Side-chain choices in a nanobody against a BrnT family toxin

The site on this bacterial BrnT family toxin posed a mixed chemical problem: a binder had to cover hydrophobic side chains on strands and helices while accommodating exposed backbone and both acidic and basic residues. All structures and effects described here were predicted by computation and judged at the interface, not measured.

Target sequence: MRITFDPTKRDKTLSERGLDFDDAALIFAGVTLEVEDTRKDYDEMRVICYGLLEGRMIVVGYTPRGADRHVFSMRKANEREQKRIAPLLKV

Starting nanobody (VHH): QVQLVESGGGVVQPGRSLRLSCAASGFSVSKSYMGWYRQAPGKQRELVASITSLFGVTNYADSVKGRFTISRDNSKNTMYLQMNSLKPEDTAVYYCATVTLEYFPVAPYWGQGTQVTVSS

Backbone model:
Amino acid sequence: MRITFDPTKRDKTLSERGLDFDDAALIFAGVTLEVEDTRKDYDEMRVICYGLLEGRMIVVGYTPRGADRHVFSMRKANEREQKRIAPLLKV
Amino acid sequence: QVQLVESGGGVVQPGRSLRLSCAASGFSVSKSYMGWYRQAPGKQRELVASITSLFGVTNYADSVKGRFTISRDNSKNTMYLQMNSLKPEDTAVYYCATVTLEYFPVAPYWGQGTQVTVSS
């Protein structure tokens, strides 16, 4: 599985949040929880993925494109999400 | 509304098999994380097996690898757990779980559970 992304978005997220879209591959390789984002009528399918990077819960937004995942968002899970999701990710 | 109903639990001897079912309504099992969890008396609830929404990637606890198989049947909107070579240590209440997106936070949903007892 390969990941793709917009380099401008990647650079902005890295500088503003300290999160590198390239590291989404490490998150995807671990235990994850994914859900299709149907809250809006997007042009392409969007998936919200909860996973761990160096012990921190990270939320990755991506669009599936064939066998690739196009990452468009990466952020730290907020406290409410961490409380709700951590029991489901714990192995 | 989201609803999960487990079935298929029972009392069996060690070495035998059981198949658990989780019938889902209010969402599609093909579009959401689905997981089986178990809780033995006096213990914390633990993940047993899970399957992701899009690529169908499965995950298993080390204690059940090679013995348990998670699957889903999208036409029946149902998830299954095939449990082979059952051991007394597998005795627990088994729960299925999913998440859905609400406006801001994800919301977890749990079934009511089905008892599995493995004893001679």

Numbering is sequential along each chain and follows no antibody scheme. In each trial the nanobody was mutated and compared with the parent, meaning the best design up to that point.

1. The CDR1 mutation p.Tyr33Val was computed to be strongly unfavorable. In the parent, Tyr33 rested against target Leu33 and formed a backbone-to-backbone hydrogen bond with target Glu34. With valine, the complex could not be modelled reliably. A short, branched side chain may have been unable to replace the broad surface of the ring.

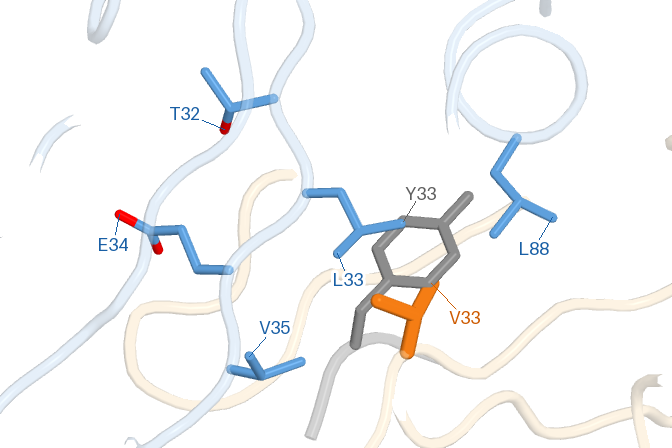
The p.Tyr33Val site, with the old side chain in gray, the new one in orange, and target Thr32, Leu33, Glu34, Val35 and Leu88 in blue. Each close-up shows one of several predicted models, with close polar atoms joined by dashes; the text counts only contacts that most of the models share.

2. Combining p.Tyr33Arg with p.Ala97Trp gave a far poorer predicted binder. The ring lying on target Leu33 became a flexible, charged chain, while CDR3 Ala97, which only grazed target Leu88, became very bulky. No dependable binding arrangement emerged, and the effects of the two mutations could not be separated.

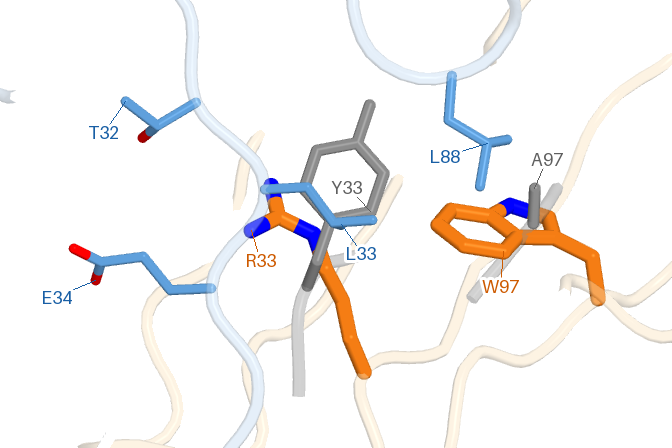
Mutations p.Tyr33Arg and p.Ala97Trp with target Thr32, Leu33, Glu34 and Leu88.

3. With p.Tyr33Asn, predicted binding was weaker. The nanobody's placement was again uncertain, leaving no new contacts to examine. Asparagine is small and polar, so it was probably a poor substitute for an aromatic ring beside target Leu33.

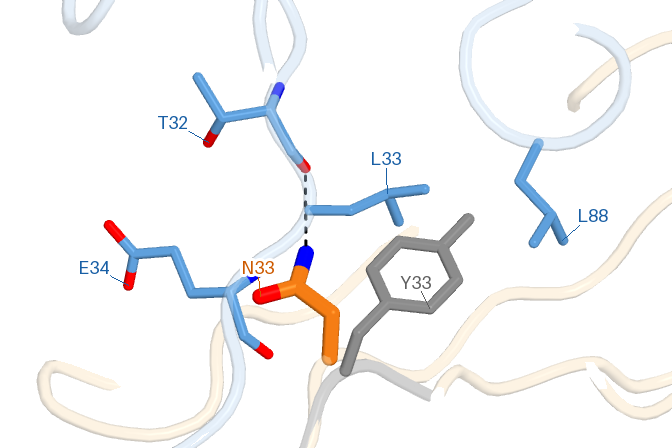
Mutation p.Tyr33Asn near target Thr32, Leu33, Glu34 and Leu88.

4. Predicted binding was much weaker after p.Ser32Ile. This CDR1 serine had made only glancing contact with target Glu34 and Val35, and the variant yielded no trustworthy complex. Isoleucine may have crowded the strand or altered the loop, but the contacts did not establish a cause.

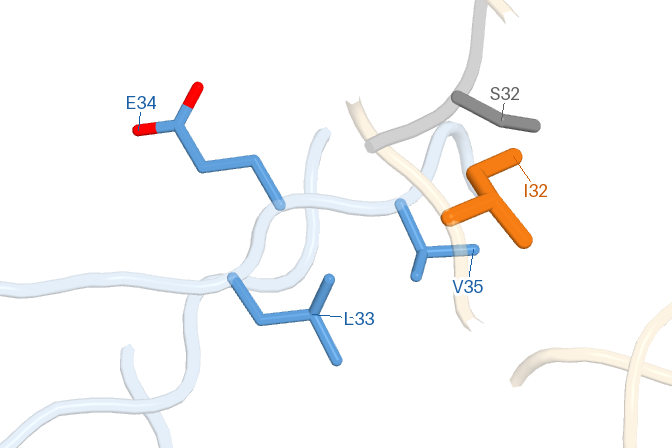
Mutation p.Ser32Ile beside target Leu33, Glu34 and Val35.

5. In CDR2, p.Ser53Lys was computed to be unfavorable. The serine had lightly brushed target Glu34, Val35 and Glu36. A positive charge might seem suited to that acidic stretch, yet the variant could not be placed on the target with confidence.

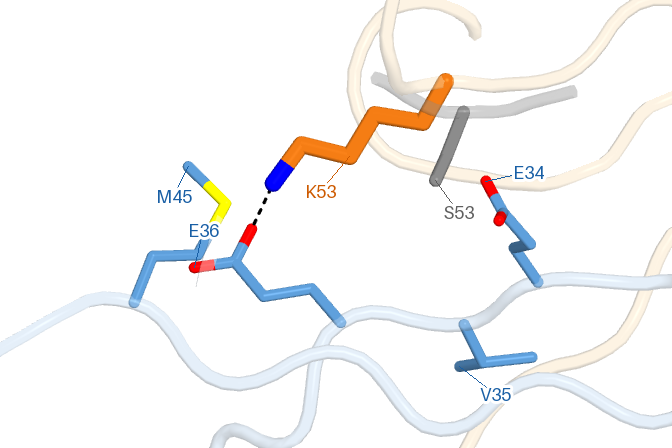
Mutation p.Ser53Lys with target Glu34, Val35, Glu36 and Met45.

6. The CDR2 mutation p.Leu54Val produced a better predicted binder, which became the parent. Leucine had packed against target Met45 and Pro64; valine kept these and added target Val47. Binder Thr52 now lay against target Glu34, and binder Ser53 hydrogen-bonded to that residue's backbone. The shorter hydrophobic side chain plausibly let CDR2 settle closer, although CDR3 lost contacts with target Arg39 and Arg80.

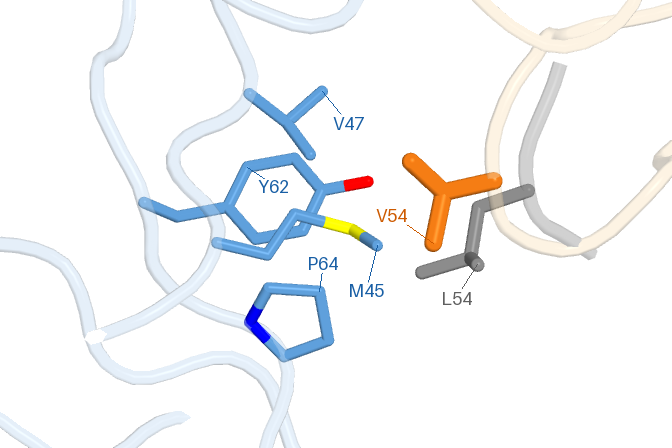
Mutation p.Leu54Val among target Met45, Val47, Tyr62 and Pro64.

7. Together, p.Tyr33Phe and p.Ser53Lys weakened predicted binding. Phenylalanine retained the contact with target Leu33 and the backbone bond to Glu34, but lost target Leu88. Lysine exchanged serine's hydrogen bond for a salt bridge with target Glu36 and packing on Glu36 and Met45. Meanwhile binder Lys31, Thr52 and Val54 each lost some packing, suggesting that the new charge pair came at its neighbors' expense.

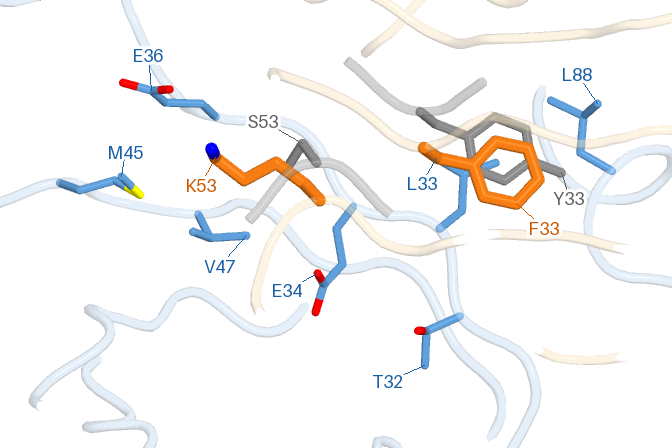
Mutations p.Tyr33Phe and p.Ser53Lys with target Leu33, Glu34, Glu36, Met45 and Leu88.

8. Pairing p.Ser53Lys with p.Leu101Trp was computed to be unfavorable. In CDR3, tryptophan kept leucine's contacts with target Val35, Asp37 and Ile48, reached Arg39, and hydrogen-bonded to the Glu36 backbone. Lysine again engaged target Glu36 and Met45, which lost their packing with binder Lys31 and Val54, respectively. That recurring exchange cast suspicion on lysine, though tryptophan was not tested alone.

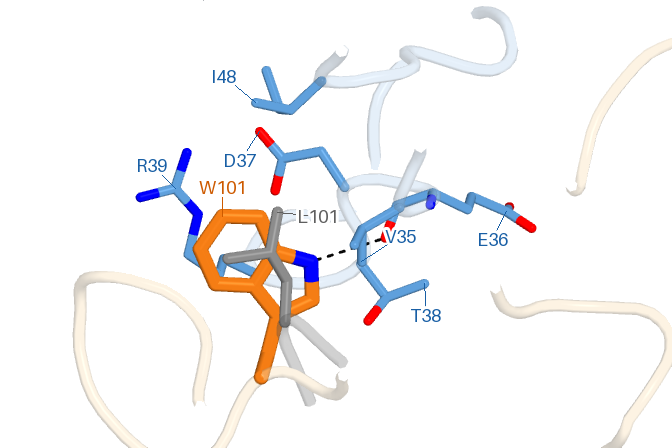
Mutation p.Leu101Trp beside target Val35, Glu36, Asp37, Arg39 and Ile48.

9. Predicted binding was essentially unchanged by p.Val106Glu, and the parent was retained. This CDR3 valine had hydrogen-bonded through its backbone to target Arg84, whereas glutamate hardly met the arginine and formed no salt bridge. New packing of binder Phe104 against target Glu81 and Arg84 may have helped offset the loss.

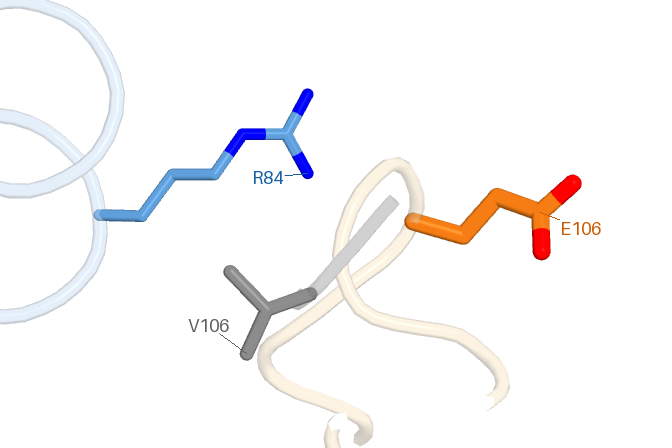
Mutation p.Val106Glu near target Arg84, with the old binder superimposed on the new pose.

10. The CDR3 mutation p.Pro105Glu was computed to be strongly favorable and was carried forward. Proline had simply leaned on target Arg84. Glutamate preserved that packing and formed salt bridges with target Arg80 and Arg84, which lie about one helical turn apart. Charge complementarity probably drove the gain. Elsewhere, framework Gln44 gained a hydrogen bond to target Lys90, while CDR1 lost its backbone bonds to target Glu34 and Glu36.

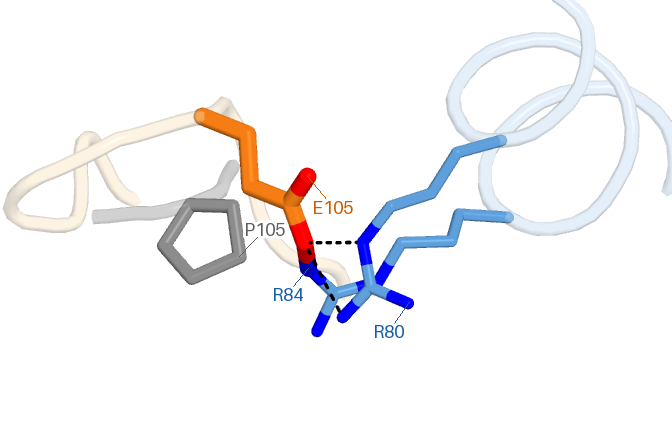
Mutation p.Pro105Glu with target Arg80 and Arg84.

11. A much poorer predicted binder resulted from p.Tyr33Arg with p.Leu101Phe. Arginine maintained contact with target Leu33 and added hydrogen bonds to the backbone of Thr32 and Glu34. Phenylalanine kept target Asp37 and Arg39 but traded Ile48 for Val35. Framework contacts with target Lys90 and Val31 disappeared, so the added bonds may have accompanied a less suitable overall fit. Neither mutation could be blamed alone.

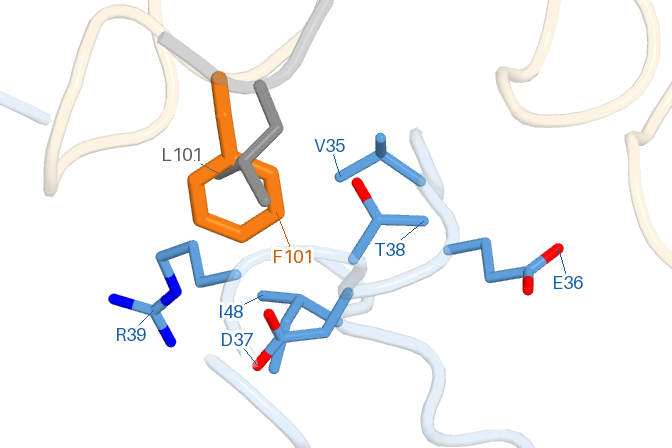
Mutation p.Leu101Phe near target Val35, Asp37, Arg39 and Ile48.

12. After p.Ser53Asn, predicted binding was weaker. Serine only skimmed target Glu34 in this parent, and asparagine made similarly faint contact along target Glu34 to Glu36. Farther away, binder Glu105 lost its packing against target Arg84. These small differences did not clearly explain the result.

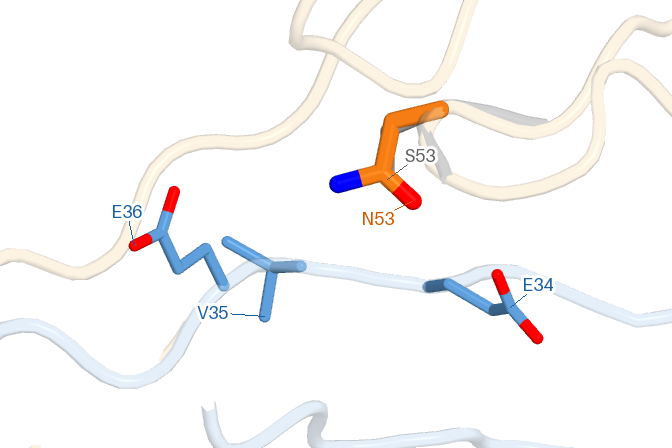
Mutation p.Ser53Asn alongside target Glu34, Val35 and Glu36.

13. On its own, p.Tyr33Phe was computed to be roughly neutral and was not kept. Either ring sat against target Leu33, implying that the hydroxyl contributed little. Set beside the valine and asparagine trials, this pointed to the aromatic ring as the useful feature. It also made lysine the likelier liability in trial 7, although the parent there was different.

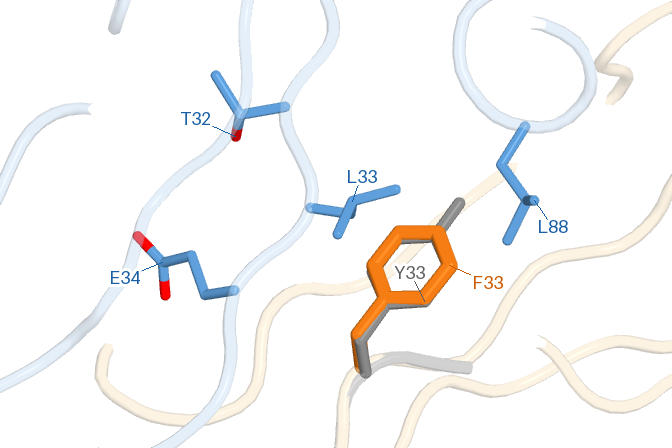
Mutation p.Tyr33Phe with target Thr32, Leu33, Glu34 and Leu88.

14. Predicted binding became far weaker with p.Phe55Ile. The CDR2 phenylalanine had nestled among target Met1, Tyr62, Pro64, Ala67 and Arg69, whereas isoleucine scarcely reached target Glu34 and Arg69. Framework contacts with target Lys90 and Val31 also vanished. Hydrophobic character alone was apparently insufficient without the reach and flat face of the ring.

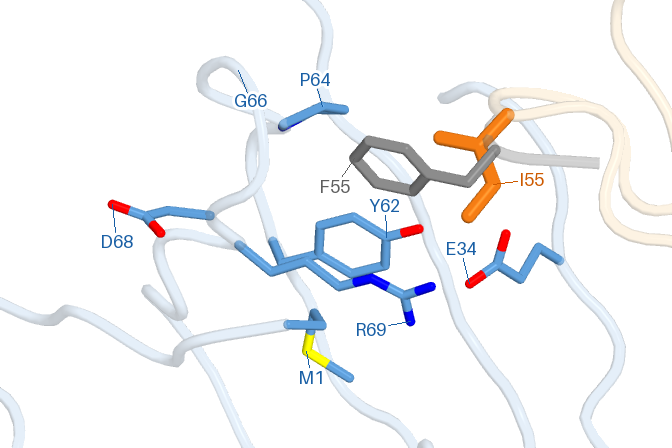
Mutation p.Phe55Ile amid target Met1, Glu34, Tyr62, Pro64 and Arg69.

15. The combination of p.Tyr33Phe and p.Phe55Gly was computed to be highly unfavorable. Binder Phe33 held on to target Leu33 and added packing on Leu88 and a backbone bond to Glu34. Glycine, however, made no lasting contact, abandoning the patch around target Tyr62 and Pro64. Because p.Tyr33Phe alone had been neutral in this parent, removing the Phe55 ring was the probable cause.

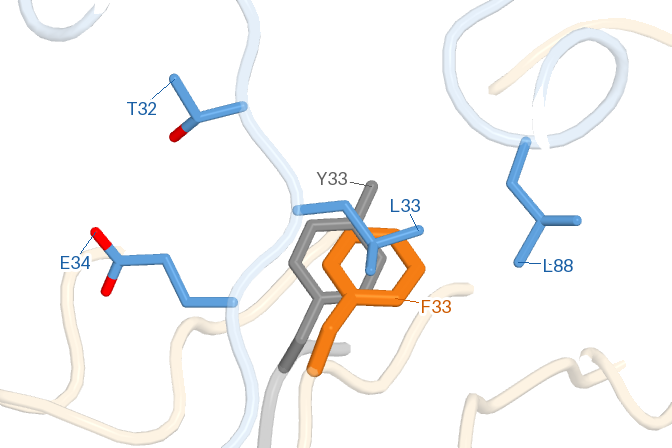
Mutation p.Tyr33Phe beside target Thr32, Leu33, Glu34 and Leu88.

16. With p.Thr100Gln and p.Phe104Gly in CDR3, predicted binding was stronger, and both entered the parent. Glutamine, like threonine, only brushed target Val35. Phenylalanine had lacked a stable partner, and glycine just grazed target Arg39. Elsewhere, binder Ser53 gained a hydrogen bond to target Glu34, and binder Leu101 met target Thr38. The direct contacts explained little; the loop may have adjusted, but neither mutation could be credited separately.

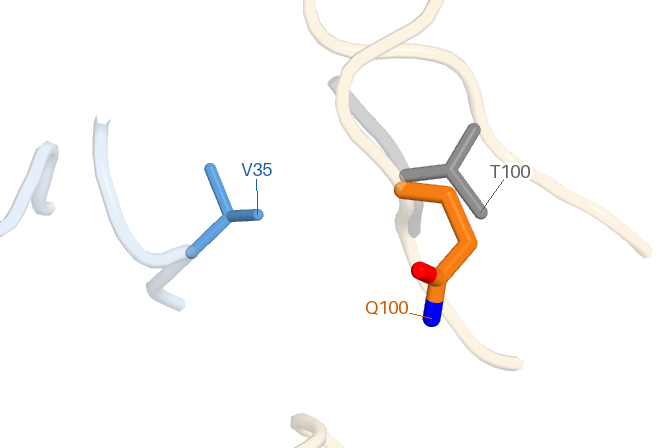
Mutation p.Thr100Gln near target Val35.

17. Introducing p.Val54Leu and p.Gly104Glu made a far poorer predicted binder. Glutamate formed a salt bridge with target Arg39. Leucine kept target Val47 and reached Met45 and Tyr62, but gave up Pro64 and the backbone hydrogen bond to Glu34, while binder Ser53 also lost a bond to that glutamate. This agreed with the preference for valine in trial 6, although replacing the flexible glycine may also have been costly.

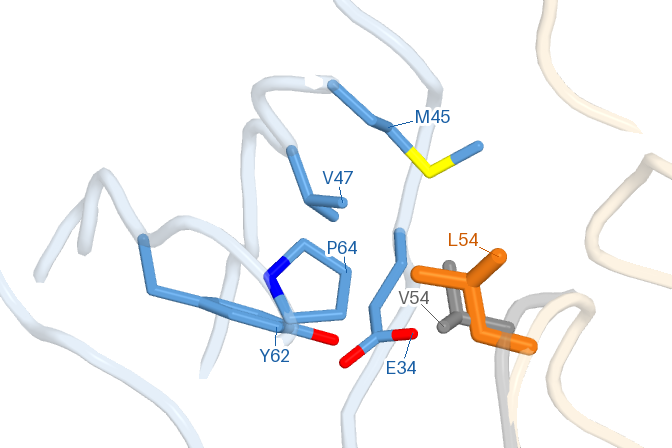
Mutation p.Val54Leu with target Glu34, Met45, Val47, Tyr62 and Pro64.

18. The CDR3 mutation p.Val99Trp was computed to be very unfavorable. Valine had packed against target Leu33, and tryptophan extended this to target Leu88. However, binder Leu47, Leu101 and Val106 lost contact with target Val31, Thr38 and Ile48, respectively. The large ring may have acted as a wedge, adding local contact while disturbing the wider interface.

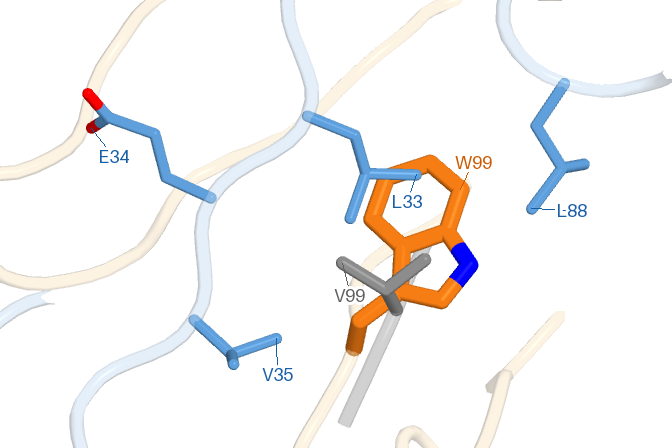
Mutation p.Val99Trp beside target Leu33, Glu34, Val35 and Leu88.

19. Predicted binding was much weaker with p.Val54Lys. Valine's packing on target Val47 and Pro64 and its backbone bond to target Glu34 gave way to contact with Met45 alone. Binder Thr52 and Ser53 also lost interactions with target Glu34. A long, charged side chain seemed ill suited to this compact hydrophobic site.

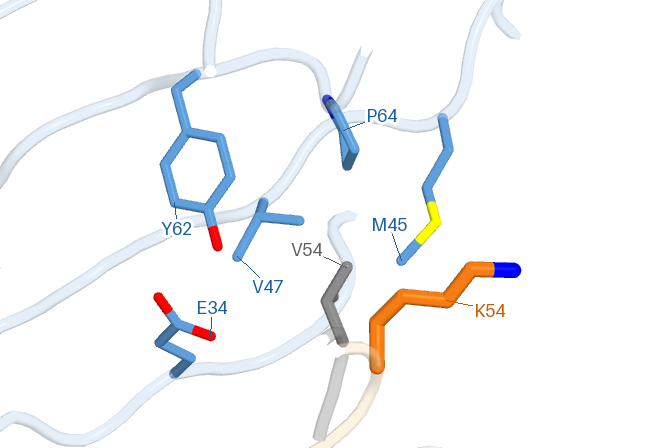
Mutation p.Val54Lys among target Glu34, Met45, Val47, Tyr62 and Pro64.

The best design overall came from trial 16. It carried p.Leu54Val, p.Thr100Gln, p.Phe104Gly and p.Pro105Glu, had a confidently modelled interface, and was a far better predicted binder than the starting nanobody.

Final sequence: QVQLVESGGGVVQPGRSLRLSCAASGFSVSKSYMGWYRQAPGKQRELVASITSVFGVTNYADSVKGRFTISRDNSKNTMYLQMNSLKPEDTAVYYCATVQLEYGEVAPYWGQGTQVTVSS

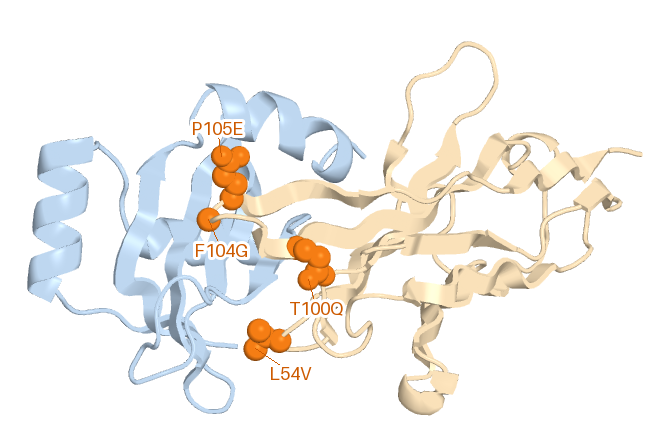
The whole final complex, with the target in pale blue, the binder in pale orange, and side chains that differ from the start as orange spheres.

Against this target, the predictions favored a closely fitted CDR2: a small serine at binder position 53 beside target Glu34, a compact valine at 54 against target Val47 and Pro64, and an aromatic ring at 55 on the patch around target Tyr62 and Arg69. Target Leu33 was best covered by tyrosine or phenylalanine at binder position 33, together with valine at 99. In CDR3, the clearest preference was for glutamate at 105, paired with target Arg80 and Arg84; the same charge at 106 brought no benefit. Binder Leu101 on the target's Asp37 to Arg39 loop, binder Val106 on target Val35, Ile48 and Tyr50, and binder Tyr37, Pro108 and Trp110 around target Leu88 supplied further packing.

The predictions disfavored removing the rings at binder positions 33 and 55, or placing larger side chains at 32, 53, 54 and 99. New salt bridges from positions 53 and 104 appeared only in poorer predicted binders, so the models favored adding a charge pair where the close fit of CDR2 was preserved.